# A nanobody interface with a NifU family protein

The target was the SUF system NifU family Fe-S cluster assembly protein from a Gemmatimonadota bacterium.

Target sequence: MLLLMTSDQDELFQAVIQDHFERPRNHGLLGNPTHSGAAHNPFCGDTVRISLRIRDLQVEQVGFEGRGCTISQAAASMLSDLIAGEKANDARRLVAEFVHQITSTGSISPELGDLRALMGVRRFPNRIRCATLAAEAFNRATSEERLGQDQSASEG

Starting nanobody, numbered sequentially rather than by an antibody scheme: QVQLVESGGGLVQPGGSLRLSCAASGFTVRKYGMAWFRQAPGKEREGVSWLSGGRGTTTYVDSVKDRFTISRHNANNTVYLQMNMLKPEDTAIYYCAALSFSLISFREENYNYWGQGTQVTVSS

Co-folded model of the target and the binder:
Amino acid sequence: MLLLMTSDQDELFQAVIQDHFERPRNHGLLGNPTHSGAAHNPFCGDTVRISLRIRDLQVEQVGFEGRGCTISQAAASMLSDLIAGEKANDARRLVAEFVHQITSTGSISPELGDLRALMGVRRFPNRIRCATLAAEAFNRATSEERLGQDQSASEG
Amino acid sequence: QVQLVESGGGLVQPGGSLRLSCAASGFTVRKYGMAWFRQAPGKEREGVSWLSGGRGTTTYVDSVKDRFTISRHNANNTVYLQMNMLKPEDTAIYYCAALSFSLISFREENYNYWGQGTQVTVSS
């Protein structure tokens, strides 16, 4: 009997995605952030805003808000939970690794935690931007300035 | 390399208590769904207690509710199962398991990592 791995694994991944969408971790922007960033997907209208408190080179606290599809909001929740408590440089590395793996083919790193549930999105190119929206917001938050106004980034 | 090592099993009289430990390495227990399963002689392995990653939501099979408590100590990367008011039917090999996602699953086939097990025997 052949194992139906894609069916069982798809159910688990969907359960993880749904859990993060319905019970988001770190939801709500921080009152006193040290870093903030936002990203918008003009294709689907999704938005994610991330606020961070980074002290002593560690991501002490994370908060996010947003609206949009299940994928973009679950990804924000997953990313926020992954990086909370990490050294800032490790958080940047993990986020970069996630973007690399979801935009390419190949192995999936165990250290990406729950974000691994999004890897099926690779089969749907228009969903990849939804899945990486939180990473974009994080990258903007950890640059020297917050870049909240990209008026022409889409299809143009 | 992920490893789970159970300890704390043994022989105990009915009504007694034991605390099982599951020391983890190669991952952070706070980030994974953790579970205890048990297998009594001649029976299929069954779930006993579950602890989610992150917030640490706990769940128990009905037969152990109010007698068993699952907990986690992040500083030593260890999950515990406190077992009180033990009964002969609790006699089993107890296994610690980890799901490499923060949610829990009642399906044992979803758990990626398993310890070798520790024997609990409840007998006079």

All structures and binding changes described here were computed, not measured.

## CDR1 and CDR3

The first design carried V29L, and its predicted binding improved. Neither valine nor leucine at this binder CDR1 position made a lasting contact with the target, so the contacts did not explain the gain. This design became the parent sequence, the basis for further substitutions and comparisons.

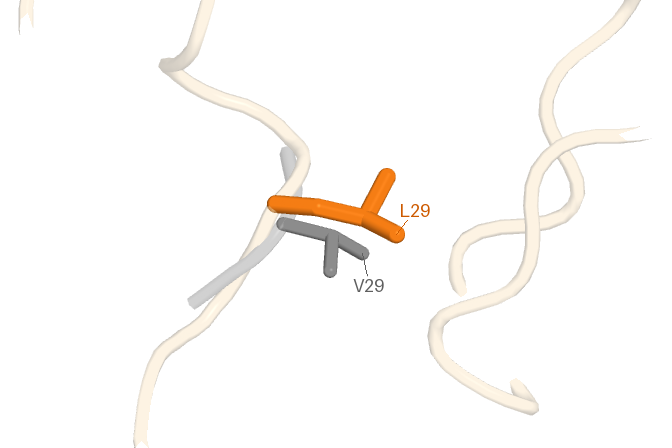
V29L, with the old side chain gray and the new one orange; target residues, blue in close-ups, are too distant to appear. In every panel, a dashed line is a polar contact in that particular model; the text goes by what most predictions agree on, which may be fewer bonds.

The binder was next altered by R30I/K31H/F101V/R107H, and its modeled grip loosened greatly. Binder Phe101 had rested against target Leu12, Phe13, Val16, Asp114, Arg116 and Ala117, but the smaller valine missed Arg116 and Ala117. His107 lost arginine's salt bridges to target Asp8 and Glu11, while positions 30 and 31 made little or no contact before or after. The binder also shifted, losing hydrogen bonds to target Arg116 and Arg25. No single substitution could be blamed.

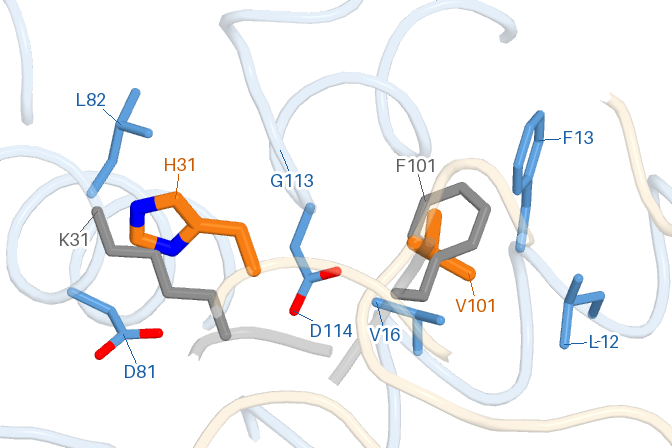
F101V and K31H with target Leu12, Phe13, Val16, Asp81, Leu82 and Asp114.

In the presence of F101N alone, predicted binding was greatly diminished, and the binder could not be placed reliably. A small polar amide was presumably a poor replacement for a ring covering the hydrophobic patch at target Leu12, Phe13 and Val16.

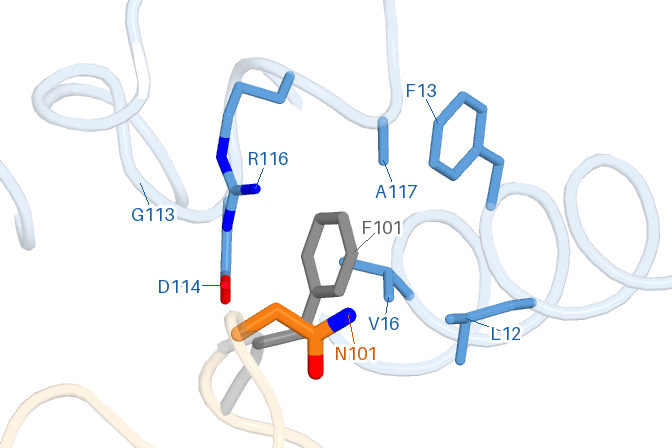
F101N laid onto the parent's pose, beside target Leu12, Phe13, Val16 and Arg116.

When R107F was modeled, it appeared to impair binding severely. The salt bridges to target Asp8 and Glu11 gave way to packing against target Met5, and the binder moved. This acidic stretch of helix seemed to favor a positive partner.

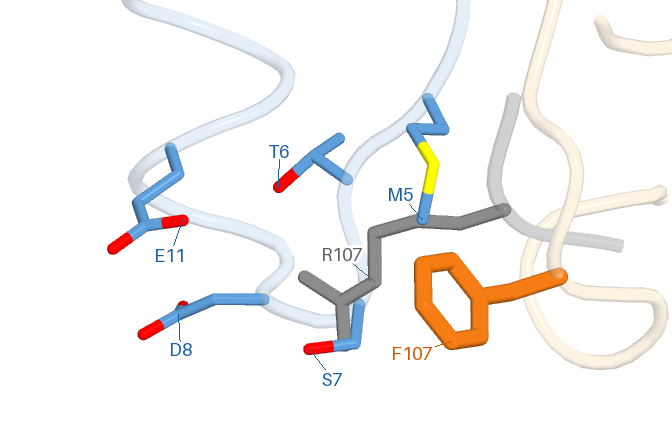
R107F with target Met5, Asp8 and Glu11.

## Contacts across the three loops

With T57Q/L103I, the binder was predicted to hold the target more firmly. In CDR2, Gln57 reached target Arg23, whereas the shorter threonine had lacked a stable partner. In CDR3, Ile103 kept leucine's packing against target Ala15 and Val16 and added Asp19. Either substitution could have supplied the gain, and both entered the parent sequence.

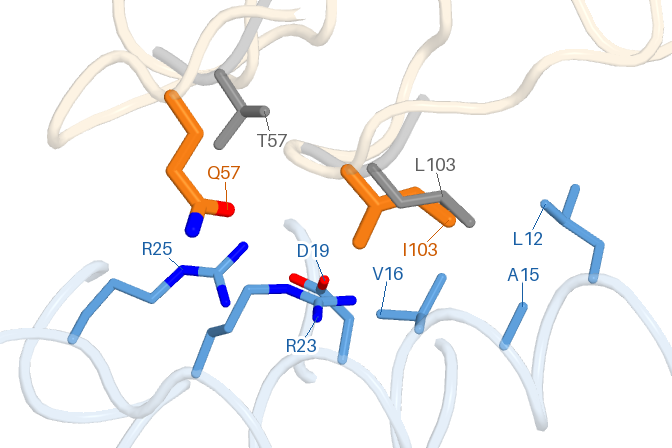
L103I and T57Q with target Ala15, Val16, Asp19 and Arg23.

For the K31R design, computed binding remained about the same. Arginine preserved lysine's salt bridge to target Glu86 and hydrogen bond to the backbone of target Leu82. An added bond to the target's Ala84 backbone brought no evident benefit, and the parent kept Lys31.

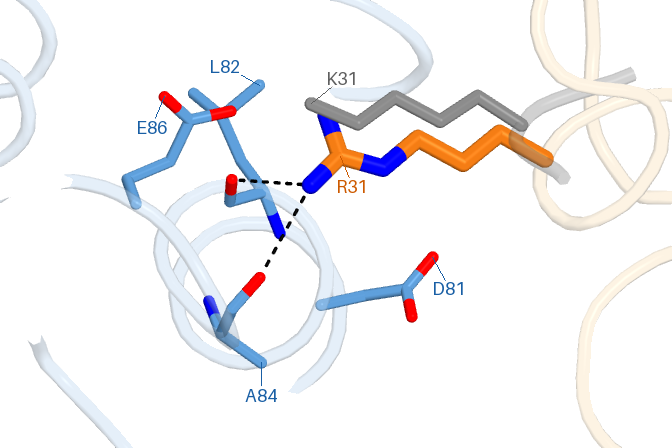
K31R with target Leu82, Ala84 and Glu86.

The updated parent was then altered by F101N, and its predicted grip again loosened sharply. No dependable binding arrangement emerged, suggesting that Gln57 and Ile103 could not compensate for removing the ring from the target's hydrophobic patch.

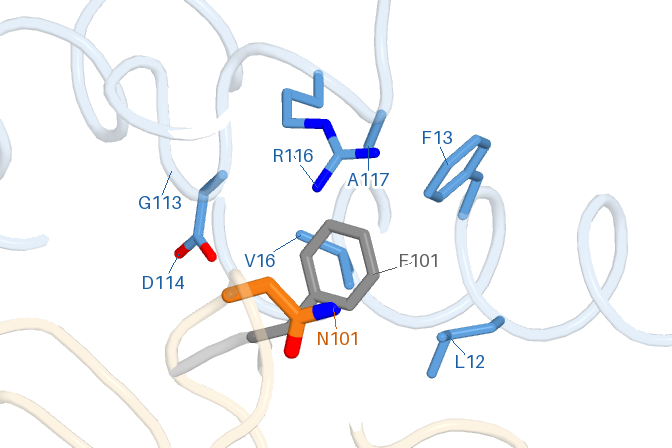
F101N with target Leu12, Phe13, Val16, Asp114 and Ala117.

## The center of CDR3

In the presence of S100R/F101M/S102R/I103T, modeled binding appeared much weaker. Met101 lost the ring's contacts with target Leu12, Arg116 and Ala117. Arg102 traded serine's side-chain hydrogen bonds to target Arg25 and Asp114 for contacts including a salt bridge to Asp81. Arg100 added packing against target Pro110, while Thr103 left target Ala15 and hydrogen-bonded to Asp19. The new contacts apparently did not repay the combined losses.

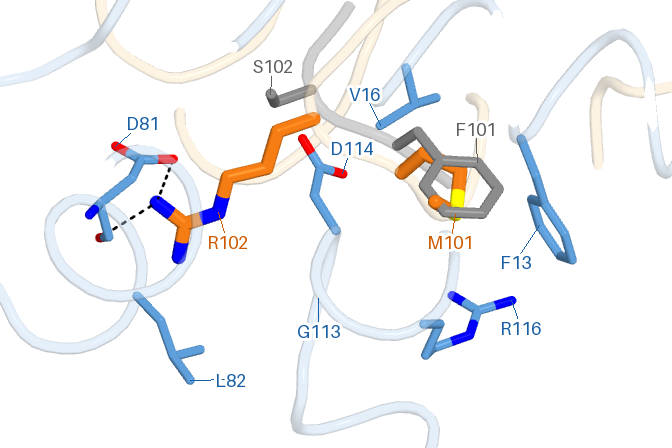
F101M and S102R with target Phe13, Val16, Asp81 and Asp114.

Modeled next was S102P/I103L, which appeared to impair binding greatly and left the binder's placement uncertain. Leu103 had been accommodated in earlier parents, making proline the likelier cause, though it was not tested alone. Proline restricts the backbone and lacks both a hydroxyl and an amide hydrogen, so it probably could not reproduce serine's bonds to target Arg25 and Asp114.

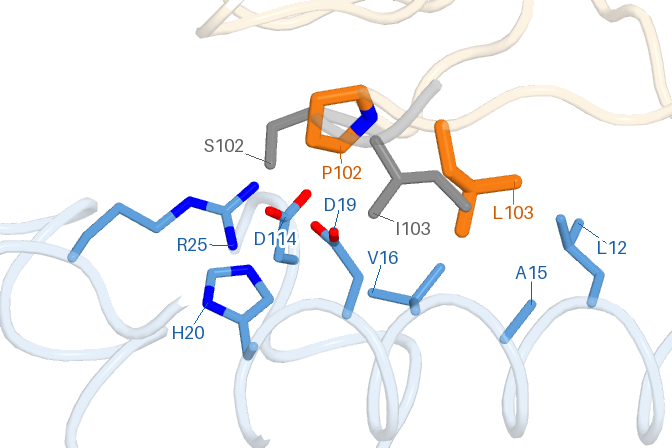
I103L and S102P with target Ala15, Val16, Asp19, Arg25 and Asp114.

With R30H/F101L/S102P/I103V, the binder was expected to hold the target far less firmly. No trustworthy complex was available to show new contacts. Binder Arg30 had only grazed target Ala84, so suspicion fell on CDR3, where proline recurred between two shrunken hydrophobic side chains.

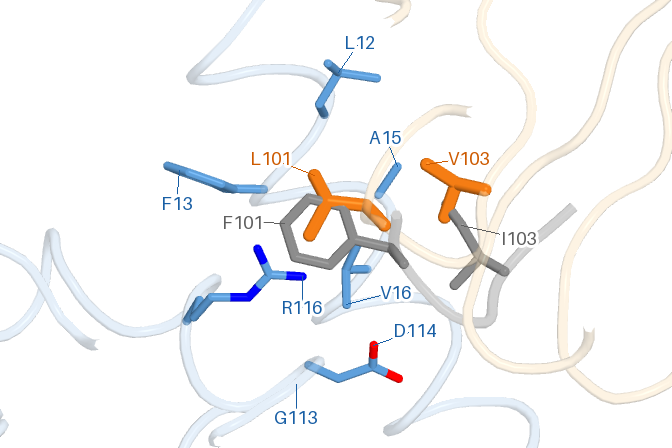
F101L and I103V with target Leu12, Phe13, Ala15 and Val16.

For the R30H/R55K/S100T/S102H design, predicted binding deteriorated sharply. Positions 30 and 55 lost only glancing contacts, and Thr100 kept the backbone hydrogen bond to target Arg116 while adding one from its side chain. His102 bonded to target Asp81 and lay against Asp114, but lost serine's hydrogen bonds to Arg25 and Asp114. That loss was a plausible cause, although not an isolated one.

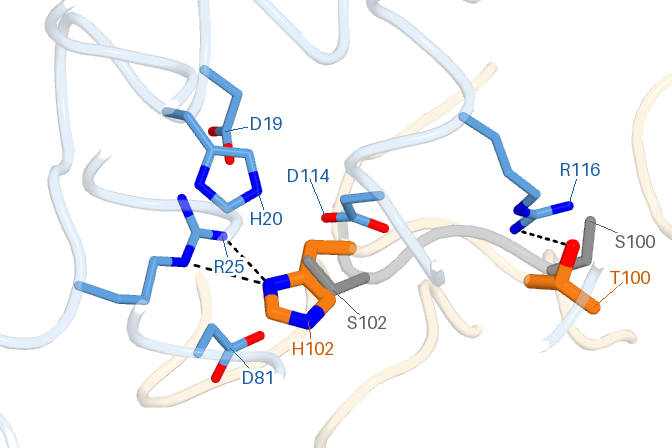
S102H and S100T with target Arg25, Asp81, Asp114 and Arg116.

The binder was altered by F101Y, and its computed grip stayed much as it was. Tyrosine retained phenylalanine's contacts except for target Ala117, supporting the inference that this patch favored an aromatic ring. The hydroxyl offered no clear advantage, and Phe101 remained.

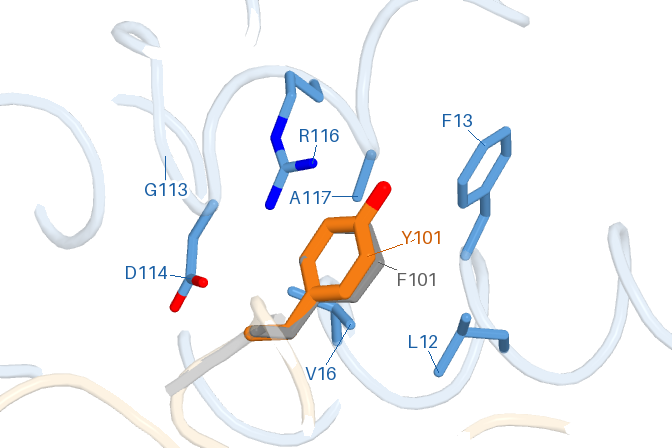
F101Y with target Leu12, Phe13, Val16, Arg116 and Ala117.

## Around the target's Arg116 and Leu12

In the presence of K31R/R55G/S100D/S105N, predicted binding was enhanced. Asp100 kept the backbone hydrogen bond to target Arg116 and added a salt bridge to it. Asn105 brushed target Leu12, Gly55 gave up faint contacts with target Arg23, Pro24 and Arg25, and Arg31 lost lysine's links to target Leu82 and Glu86. The new charge pair was an attractive explanation, but S100D was never tested alone. All four substitutions joined the parent sequence.

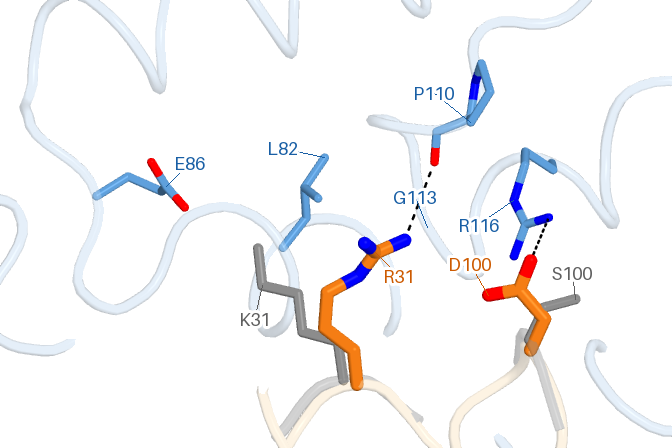
K31R and S100D with target Leu82, Glu86 and Arg116.

When L99T was modeled, it appeared to weaken binding greatly. Binder Leu99 had packed against target Leu12, a contact that the shorter, more polar threonine did not maintain. Binder Ser102 gained a backbone hydrogen bond to target Arg25, but the hydrophobic contact evidently mattered more.

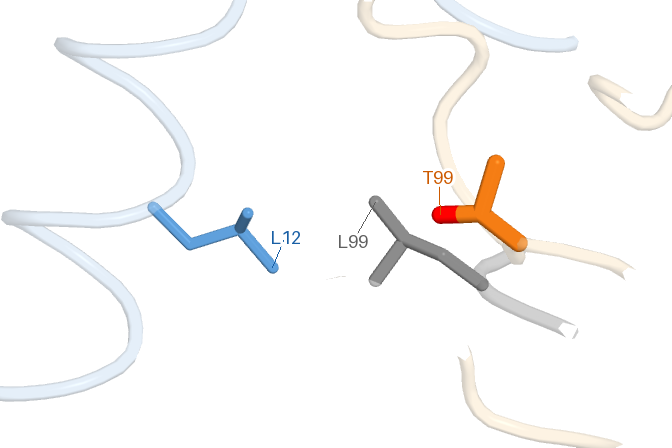
L99T with target Leu12.

With R30S/F101Y/S102A/I103T, the binder held the target far less firmly in the prediction. Ser30 lost arginine's bonds to target Asp81, while Tyr101 preserved the ring's packing. Ala102 bonded to target Arg25 and Asp114 only through its backbone, and Thr103 lost target Ala15 while hydrogen-bonding to Asp19. Since F101Y alone had been tolerated, the other substitutions were the likelier causes.

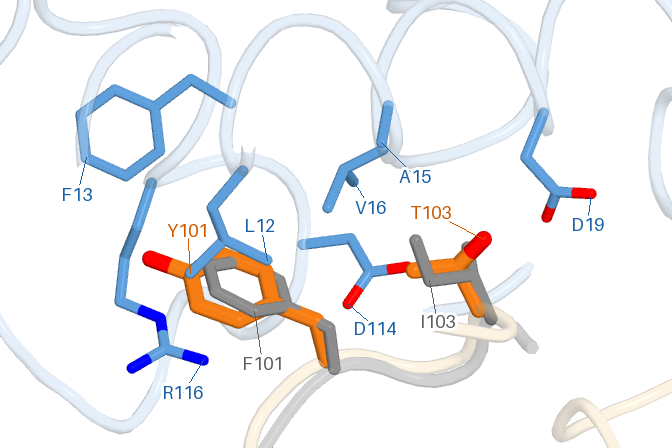
F101Y and I103T with target Leu12, Phe13, Ala15, Val16 and Asp19.

## The helical face and the charged rim

For the Q57S/D100E/I104A/R107D design, computed binding deteriorated greatly. Asp107 lost the salt bridge to target Glu11 and may have been repelled by that acidic region. Glu100 kept the salt bridge to target Arg116 but not the backbone bond. Ser57 exchanged target Arg23 for Arg25, and Ala104 met target Asp19 and Arg23. The binder settled differently, gaining bonds to target Asp81 and Glu86 while its Ser102 lost the bond to Arg25. These effects could not be separated.

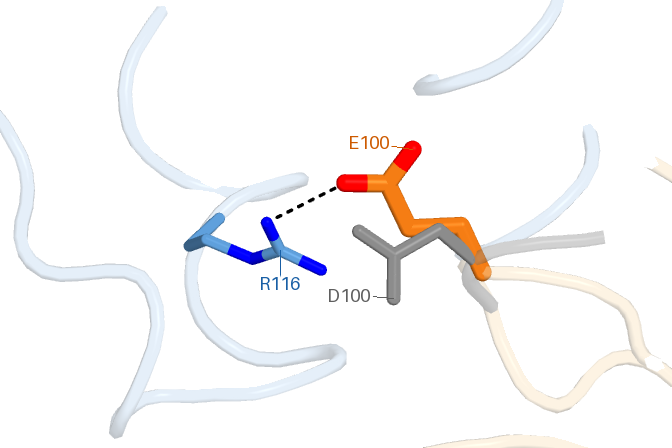
D100E with target Arg116.

The binder was altered by I103Y, and its predicted grip loosened greatly. Tyrosine still touched target Ala15, Val16 and Asp19 and even added Leu12, so the contacts did not explain the loss. The ring may have been too bulky to sit comfortably against this helix.

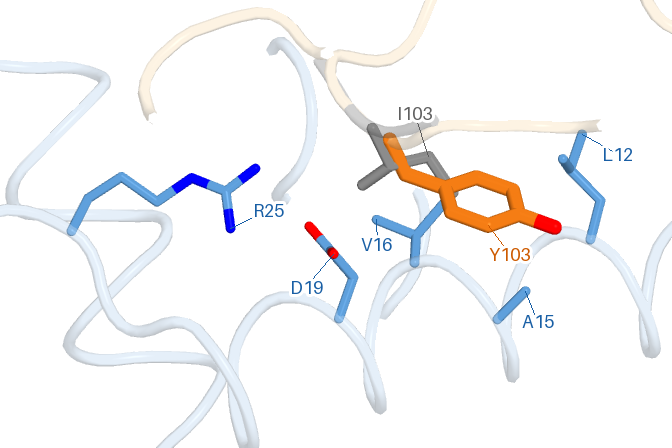
I103Y with target Leu12, Ala15, Val16 and Asp19.

In the presence of R30L, modeled binding appeared essentially unaffected. Leucine lost arginine's salt bridge to target Asp81 and its hydrogen bond to that residue's backbone. This pairing had come and gone among the parents and probably contributed little. The substitution was not kept.

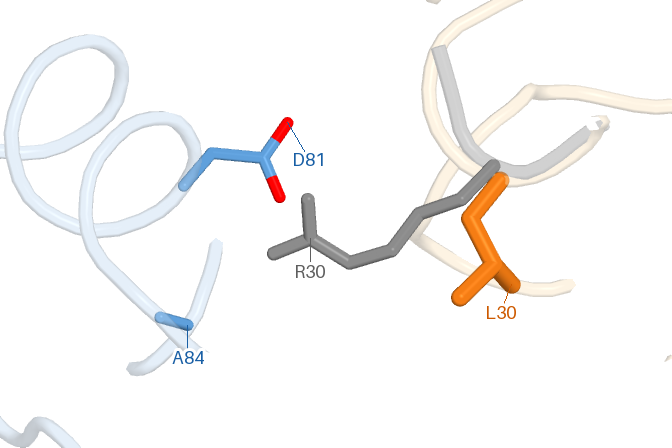
R30L with target Asp81 and Ala84.

## The whole interface

The best design carried V29L/K31R/R55G/T57Q/S100D/L103I/S105N. It had a confidently modeled interface and was predicted to bind far better than the starting nanobody.

Final sequence: QVQLVESGGGLVQPGGSLRLSCAASGFTLRRYGMAWFRQAPGKEREGVSWLSGGGGQTTYVDSVKDRFTISRHNANNTVYLQMNMLKPEDTAIYYCAALDFSIINFREENYNYWGQGTQVTVSS

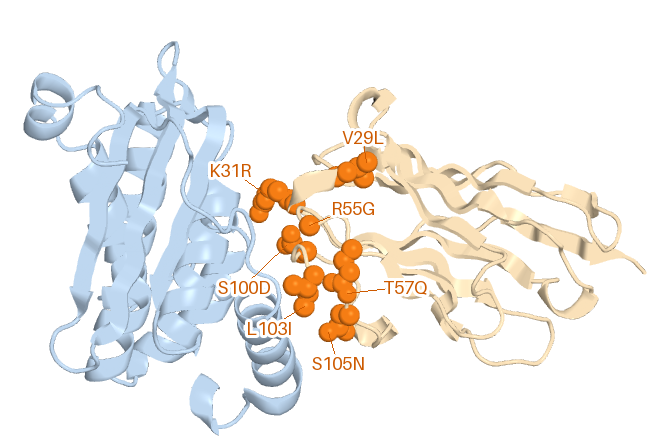
The final complex, with the target pale blue, the binder pale orange and side chains that differ from the start as orange spheres.

The predictions favored an interface carried by the binder's CDR3. Single substitutions supported an aromatic ring at 101 over target Leu12, Phe13 and Val16, a hydrophobic leucine at 99 against Leu12, a moderately sized aliphatic residue at 103 against Ala15 and Val16, and a positive arginine at 107 near Glu11. Combined substitutions suggested, less securely, a small serine at 102 bonding to target Arg25 and Asp114, aspartate at 100 facing Arg116, and glutamine at CDR2 position 57 reaching Arg23. In CDR1, leucine was favored at 29, whereas the salt bridges seemed dispensable.

The predictions disfavored small polar residues at binder positions 99 and 101, tyrosine at 103, loss of the positive charge at 107 and, probably, any of the tested replacements for Ser102.